User: Which surface of cytoplasmic C-1-tetrahydrofolate synthase does this minibinder cover?

Target sequence: MNSGYLARGELKKGTVPCTPRGCLHLIRQSGRKVEGSRAVVLGRSKIVGGAMAELLLWHNATVTVCHSKTVIVQDIVREADILVVGIGSPNHVEADWIKPRAVVIDCGINVILDSSRRSGQRIVGDVDFEGAKKVASYITPVPGGVGPMTVAMLLKNTLEGAMSTAKPL

Starting binder: QEPRLTIFVEDAGALPDAIRSISDDDISFEVEVLRDDDNRIDFEVDAYRRRDGRRVRRVLRVEPERDEDDDDLWYLAIYLLN

Co-folded model of the target and the binder:
């Protein structure tokens, strides 16, 4: 019945996954000052990891990018004032990795089995949300966080473009 | 055919509120949900830019569309019903 809204986290041609602009908007909604913060980006895809790291750097954060070969990843994450996660592994980041009062932006979209749901499935992020929300000062949920905000930012850009041709009232 | 945007969104029901939340002191976004059921969501976005008074109003239809290359992928097709 409701299978039309089921989504799998995956980059596709012409698709706009998590965008740095939407993530930055969410960080600002948290009240966290980006300038002077320690930011950690888990994941190195050019669309999520590289783009997000570059945006945070240009807003004067100190940025560390981690990936699957990072040996001391838990120690690095533990120092993050701002943590952005996009690794594609459900519930991978545990609550005890997270610096108290960190801002956590979860870009992960993973489908897992859930027999309590009519579909038998649910969508979760890369972070243990229930544990992490007890530690973080701000954490984006999955679903309902980065994904919808990315679309909102794309629509804002599109509508701003249309406004450039509209006559003032 | 109408322009459309195919985009990955895991929670289309959250789109109206997300769009409302990006209003700022320069551009306001008002959203009215016109239809919301299992097969699609139609909503109207009214965007107004304060600095020069420009305004755009669009009706968006969001419905599922399968990826032709991967049967397990669902995308939201967003139509501008101008």
């Amino acid at each position: 019945m409701n299978s039309g809204y089921l989504a799998r986290g995956e980059l596709k041609k012409g698709t706009v996954p998590c965008t740095p602009r939407g993530c930055l908007h969410l960080i600002r909604q948290s009240g966290r000052k980006v300038e002077g913060s320690r930011a950690v980006v888990l994941g190195r895809s050019k669309i999520v990891g590289g783009a997000m790291a570059e945006l945070l750097l240009w807003h004067n954060a100190t940025v560390t990018v981690c990936h699957s070969k990072t040996v001391i990843v838990q120690d690095i994450v533990r120092e993050a004032d701002i943590l952005v996660v996009g690794i594609g592994s459900p519930n991978h980041v545990e609550a005890d990795w997270i610096k108290p009062r960190a801002v956590v932006i979860d870009c992960g979209i993973n489908v897992i089995l859930d027999s309590s749901r009519r579909s038998g499935q649910r969508i979760v992020g890369d972070v243990d949300f229930e544990g992490a929300k007890k530690v973080a000062s701000y954490i984006t949920p999955v679903p309902g966080g980065v994904g919808p905000m990315t679309v909102a930012m794309l629509l804002k850009n599109t509508l701003e473009g249309a406004m450039s041709t509209a006559k003032p009232l | 055919q109408e322009p459309r945007l195919t985009i990955f969104v895991e929670d289309a029901g959250a789109l109206p509120d997300a769009i409302r939340s990006i209003s700022d002191d320069d551009i306001s976004f008002e959203v009215e949900v016109l239809r919301d059921d299992d097969n699609r969501i139609d909503f109207e976005v009214d965007a107004y830019r304060r600095r020069d008074g420009r305004r755009v109003r669009r009706v968006l239809r969001v419905e599922p569309e399968r990826d032709e290359d991967d049967d397990d992928l669902w995308y939201l097709a967003i139509y501008l019903l101008n």

Model: It covers a largely hydrophobic helix, target Gly147 to Thr165, and neighboring loops. All structures and outcomes here are computed predictions, untested by experiment.

User: The first step swaps two binder loop residues, neither in steady contact with the target. Is binding impaired by Asp69Leu and Leu80Arg?

Model: Not at all; predicted binding is enhanced, making this the current lead. Neither new residue makes steady contact, but the binder shifts, bringing its Glu10 against target Ile123 and its Gly53 and Arg55 against target Leu169. Any benefit seems indirect.

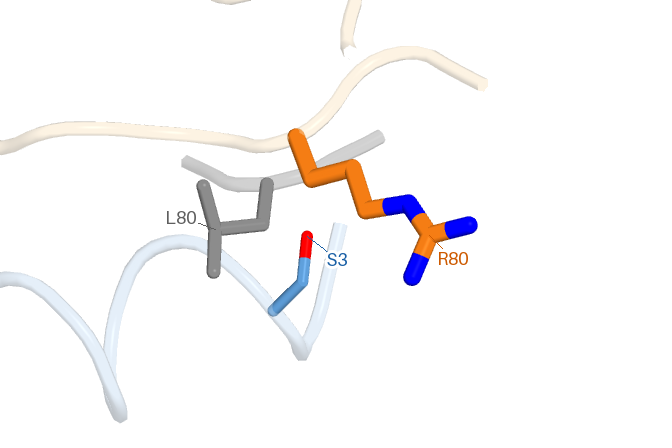
Leu80Arg near target Ser3, with the old side chain gray, the new one orange and target residues blue. Throughout, dashed lines are the polar contacts of just the one model drawn; the text counts only contacts that most of the models share.

User: Binder Ile22 rests on target His25, Ala152, Met153 and Lys156, Tyr48 grazes Met163 and Leu169, and Arg58 lies against Leu159. Does Ile22Asp with Tyr48Phe and Arg58Lys outperform the current lead?

Model: No, it is predicted to underperform badly, with no reliable placement on the target. Burying a charge at position 22 is a plausible cause, though the swaps aren't separated.

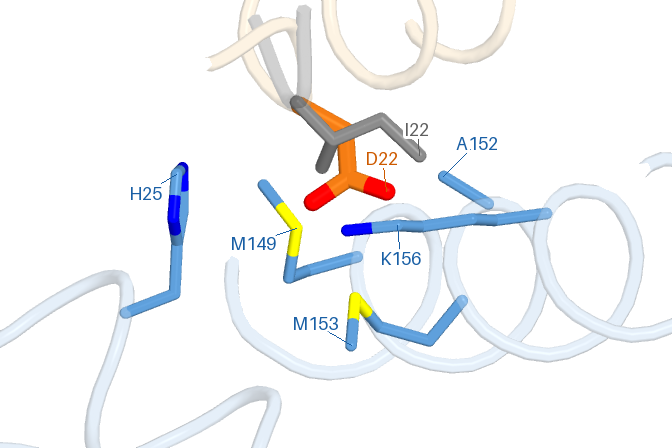
Ile22Asp with target His25, Met149, Ala152, Met153 and Lys156.

User: Binder Asp52 brushes target Pro168, and Arg58 rests on Leu159. Is the variant with Asp52Ala and Arg58Tyr a worse binder?

Model: Yes, it is predicted to be worse. Ala52 has no steady partner, Tyr58 only skims target Thr158 and Leu159, and binder Val45 leaves Leu159. A rigid ring may fit here less well than arginine's flexible stem.

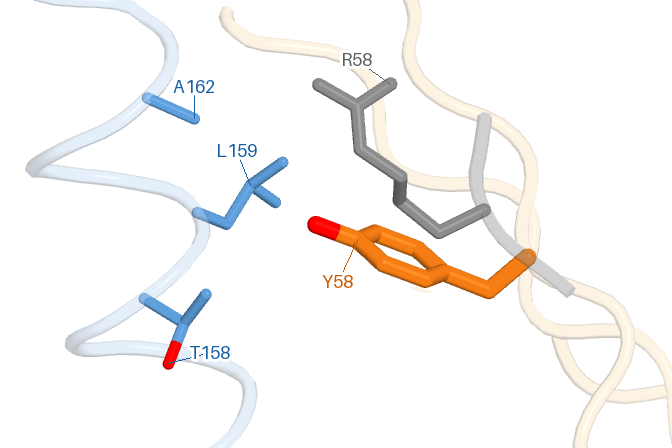
Arg58Tyr with target Thr158, Leu159 and Ala162.

User: Binder Ile19 sits on target Ala152 and Leu155, while Ala47 grazes Leu159 and Met163, and Leu76 grazes Val151. What would you expect from Ile19Gln, Ala47Phe and Leu76Thr?

Model: Much weaker predicted binding, without a dependable pose. Glutamine brings a polar group onto a greasy patch, and phenylalanine may crowd the helix; either could be responsible.

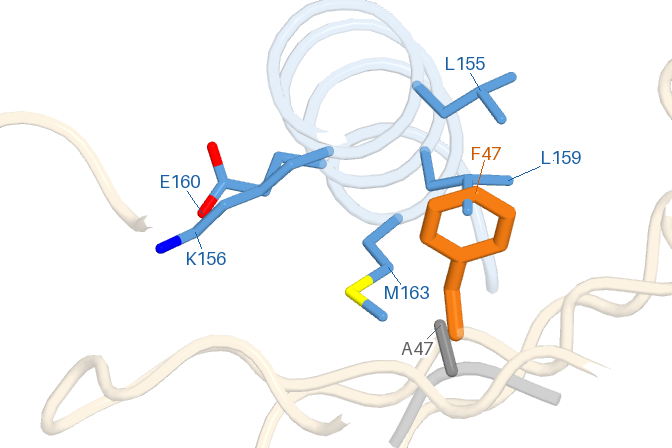
Ala47Phe, overlaid on the earlier pose, with target Leu155, Lys156, Leu159, Glu160 and Met163.

User: Binder Val9 contacts target Gly147 and Val151, Val45 contacts Leu159, and Asp52 brushes Pro168. Do Val9Ala, Val45Phe and Asp52Gln impair binding?

Model: Yes, modelled binding is impaired. Ala9 loses its hold, Phe45 still meets target Leu159, and Gln52 skims Met163 and Ser164. Binder Glu10 gains a salt bridge to target Arg117, but that may not offset the lost packing.

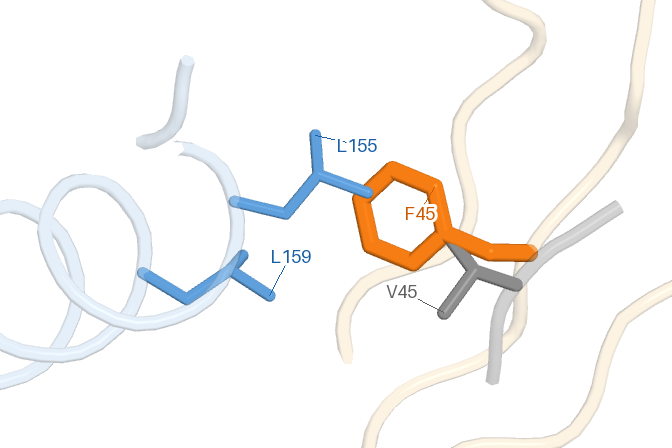
Val45Phe with target Leu155 and Leu159.

User: Binder Leu5 has no steady contact in the current lead, and Leu76 grazes target Val151. Does Leu5Val with Leu76Met do better?

Model: No, they are predicted to perform alike, so the current lead stays. Neither new residue holds the target, and these conservative swaps probably have little to disturb.

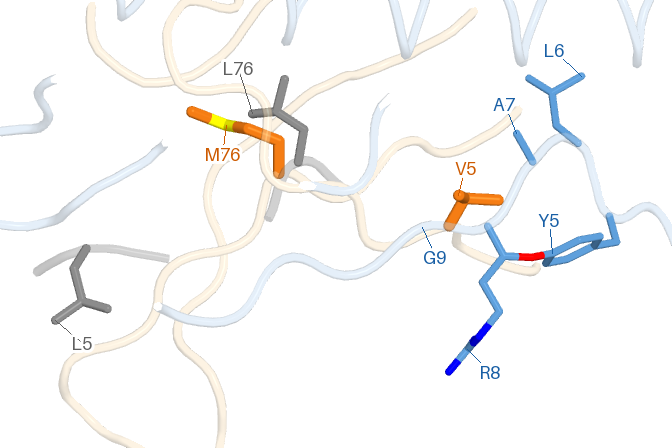
Leu5Val and Leu76Met, with the old binder overlaid on the new pose, beside target Tyr5, Leu6, Ala7, Arg8 and Gly9.

User: Binder Ala47 lightly touches target Leu159 and Met163, and Asp67 forms a salt bridge with Lys12. Is Ala47Ile with Asp67Glu worse?

Model: Yes, computed binding is worse. Ile47 settles onto both helix residues, but Glu67 loses the salt bridge and the binder shifts. That loss may outweigh the added packing.

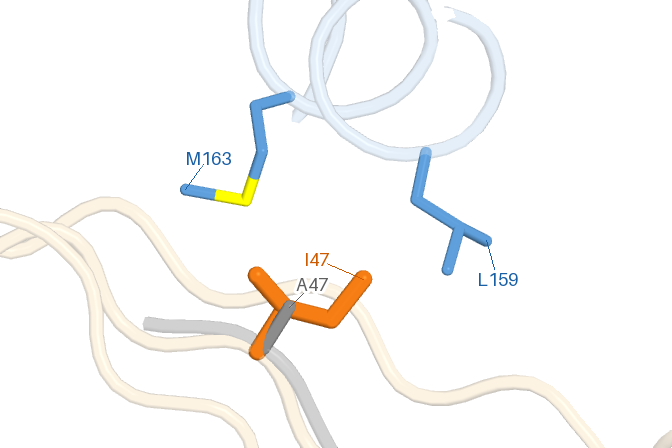
Ala47Ile with target Leu159 and Met163.

User: Binder Ile7 has no steady partner, Phe8 grazes target Ile109 and Gly147, and Ala47 grazes Leu159 and Met163. What should Ile7Leu, Phe8Pro and Ala47Leu do?

Model: Probably strengthen binding, and all three enter the current lead. Leu7 brushes target Val151, Pro8 nestles against Ile123 and Pro143, and Leu47 covers Leu159, Glu160 and Met163. Binder Asp11 also hydrogen bonds to the backbone of target Gly144. Closer nonpolar fit at both ends of the helix may explain the gain, but no swap earns sole credit.

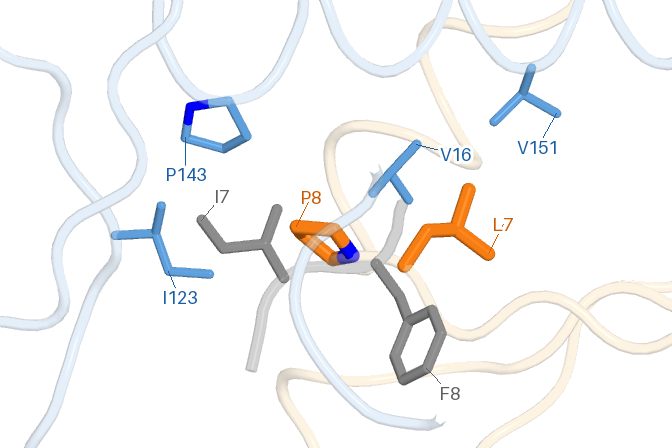
Phe8Pro and Ile7Leu, with the old binder overlaid on the new pose, beside target Val16, Ile123, Pro143 and Val151.

User: Binder Ala18 lies on target Pro148 and Met149, Ile22 on Met149, Ala152, Met153 and Lys156, and Leu60 on Leu155. Do Ala18Glu, Ile22Gln and Leu60Phe impair binding?

Model: Yes, severely in the prediction, which finds no trustworthy pose. As with Ile22Asp, polar groups on this hydrophobic face are the likely trouble, though the bulkier Phe60 may contribute.

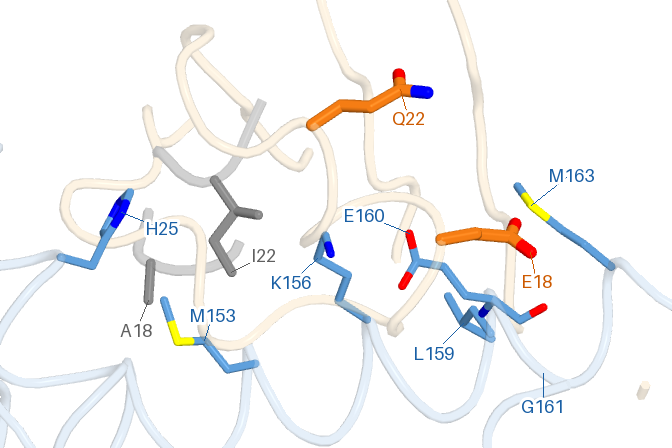
Ile22Gln and Ala18Glu, overlaid on the earlier pose, with target His25, Met153, Lys156, Leu159, Glu160, Gly161 and Met163.

User: Binder Glu10 contacts target Pro143, Leu15 covers Pro148, Val151 and Ala152, and Asp72 brushes Arg117. Does Glu10Asp with Leu15Ile and Asp72Glu beat the current lead?

Model: No, it is predicted to underperform. Asp10 and Glu72 hydrogen bond to the target backbone at Gly144 and Ile123, respectively, and Glu72 pairs with Arg117. However, Ile15 loses target Ala152, and binder Asp11 loses its hydrogen bond. Added polar contacts may not compensate for a looser fit along the helix.

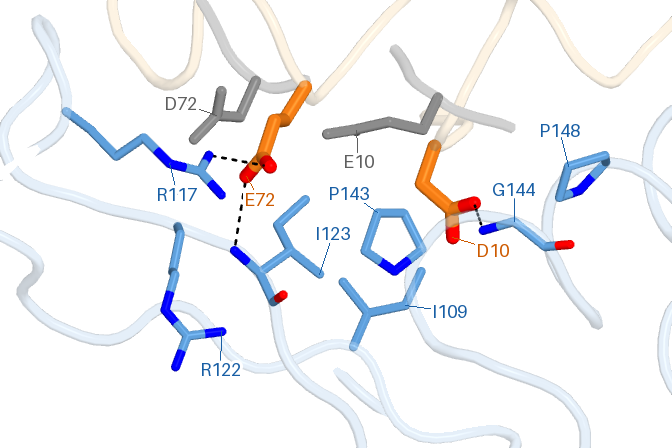
Glu10Asp and Asp72Glu, with the old binder overlaid on the new pose, beside target Ile109, Arg117, Arg122, Ile123, Pro143, Gly144 and Pro148.

User: Binder Leu47 covers target Leu159, Glu160 and Met163, Arg49 rests on Met163, and Glu68 has no steady partner. Is the variant with Leu47Lys, Arg49Val and Glu68Gln worse?

Model: Yes, far worse by prediction. Lys47 keeps target Leu159 and Glu160 and hydrogen bonds to the former's backbone, but Val49 and Gln68 hold nothing. Neither 47 nor 49 now covers target Met163, which probably matters.

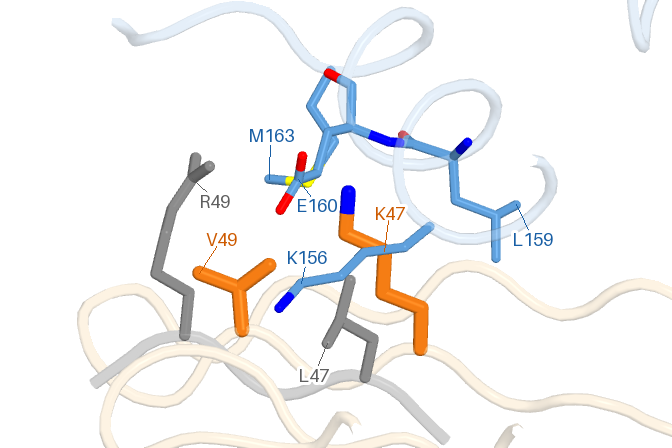
Leu47Lys and Arg49Val with target Lys156, Leu159, Glu160 and Met163.

User: Binder Gly13 and Asp46 make no steady target contact. What would you expect from Gly13Arg and Asp46Thr?

Model: Stronger predicted binding, so both join the current lead. Neither engages the target, although binder Ile19 gains target Leu155 and Asp24 pairs with Lys156, while other packing is lost. The contacts don't settle why. Arginine suits helices better than glycine, and threonine suits strands, so the fold may be steadier.

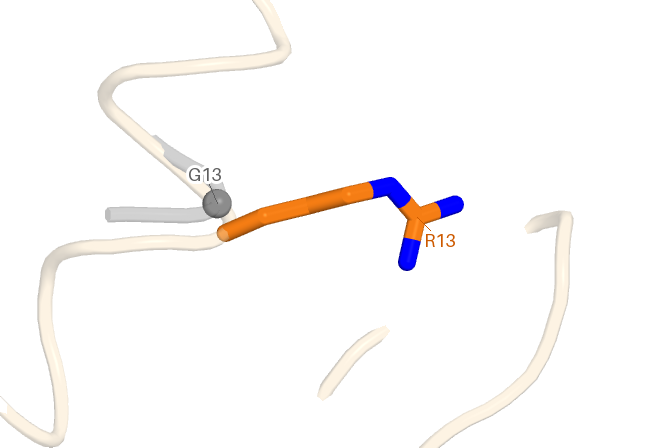
Gly13Arg, with no target residue close enough to draw.

User: Binder Leu7 grazes target Val151, and Asp72 now forms a salt bridge with Arg117. Do Leu7Lys and Asp72Asn impair binding?

Model: Yes, predicted binding is greatly impaired. Lys7 lies against target Val151 and Leu154, while Asn72 merely skims Gln121 and Ile123. Target Arg117 loses its salt bridges to binder positions 10 and 72. That loss, or placing a charge on nonpolar residues, could explain the drop.

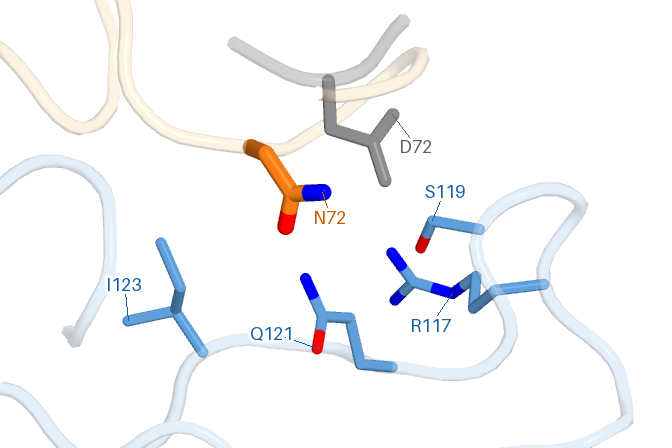
Asp72Asn with target Arg117, Ser119, Gln121 and Ile123.

User: Binder Leu5 now rests on target Val151, and Ile78 on Leu155. Does Leu5Asp with Ile78Ala outperform the current lead?

Model: No, it underperforms in the prediction. Neither replacement keeps steady contact, probably because one is charged and the other too short to cover the helix.

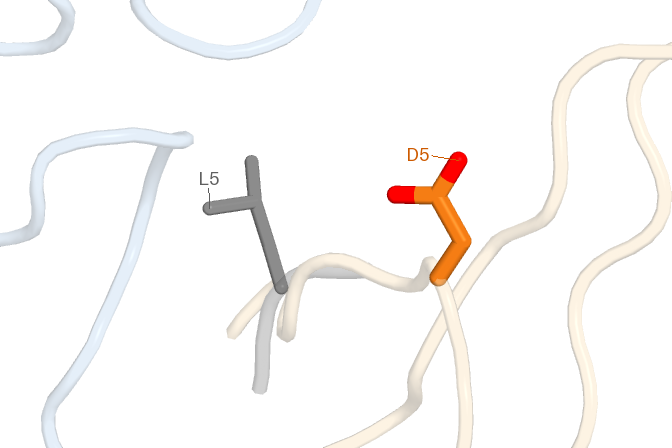
Leu5Asp, with the old binder overlaid on the new pose and no target residue close enough to draw.

User: Binder Ala14 sits on target Pro148, Val45 grazes Leu159, and Arg58 grazes Leu159 and Ala162. Is Ala14Pro with Val45Leu and Arg58Pro worse?

Model: Yes, it is predicted to be much worse, with no credible pose. Proline lacks a backbone hydrogen to donate, so it may disrupt the binder's helix at 14 or its strand at 58.

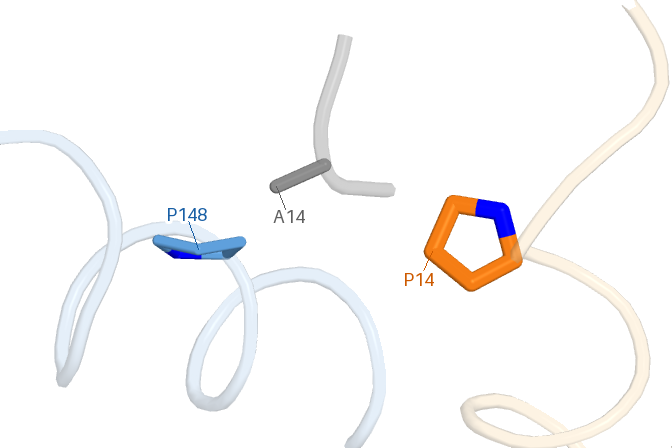
Ala14Pro, overlaid on the earlier pose, with target Pro148.

User: Binder Ile19 contacts target Ala152 and Leu155, and Ile78 also contacts Leu155. What should Ile19Gly and Ile78Leu do?

Model: Probably weaken binding sharply. Gly19 loses contact, Leu78 only brushes target Thr158, and the binder shifts. Glycine likely leaves a gap and loosens the binder's helix. Like Ile19Gln, it removes hydrophobic cover from target Leu155.

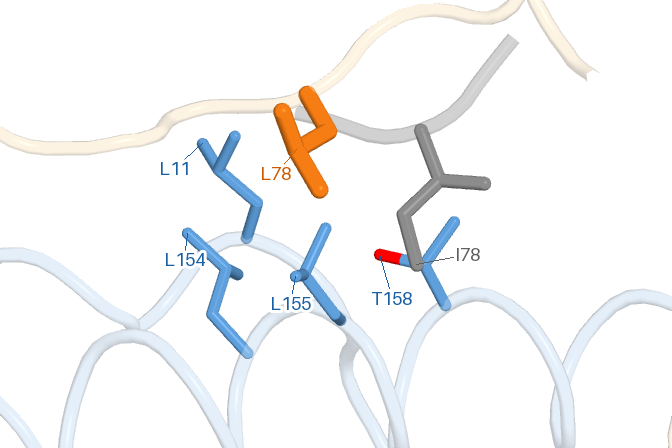
Ile78Leu, with the old binder overlaid on the new pose, beside target Leu11, Leu154, Leu155 and Thr158.

User: Which design is best overall?

Model: The one carrying Ile7Leu, Phe8Pro, Gly13Arg, Asp46Thr, Ala47Leu, Asp69Leu and Leu80Arg. It is predicted to bind far better than the start, with a confidently modelled interface.

Final binder: QEPRLTLPVEDARALPDAIRSISDDDISFEVEVLRDDDNRIDFEVTLYRRRDGRRVRRVLRVEPERDELDDDLWYLAIYRLN

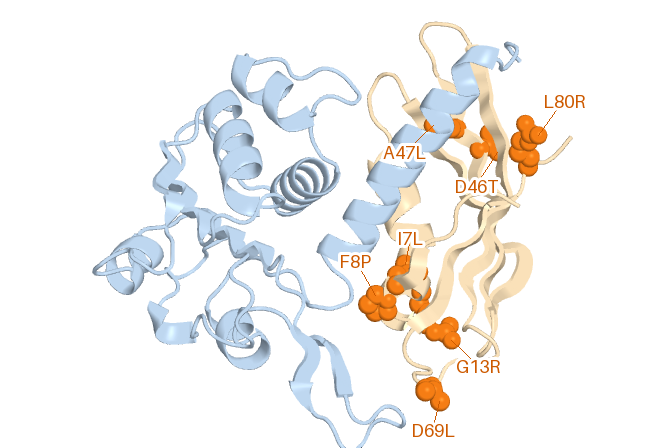
The final complex, with the target pale blue, the binder pale orange and side chains that differ from the start as orange spheres.

User: What does this target want from a binder?

Model: The predictions favor hydrophobic cover along its helix. Binder Leu15, Ile19, Ile22, Leu60 and Ile78 shield the stretch from target Val151 to Lys156, with small alanines at 14 and 18 against Pro148. Binder Leu47, Arg49, Arg54 and Val56 surround target Met163, and Pro8 fits against Ile123 and Pro143.

Polar contacts are favored around the rim: acidic binder residues at 10 and 72 for target Arg117, Asp24 for Lys156, Asp11 for the Gly144 backbone, and Ser21 for His25 and Gln29.

Because every step combines swaps, individual effects remain inferences. Still, the predictions argue against polar or charged residues at binder positions 7, 18, 19, 22 and 47, tiny residues at 19 and 78, proline at 14 or 58, and losing the negative charge at 72.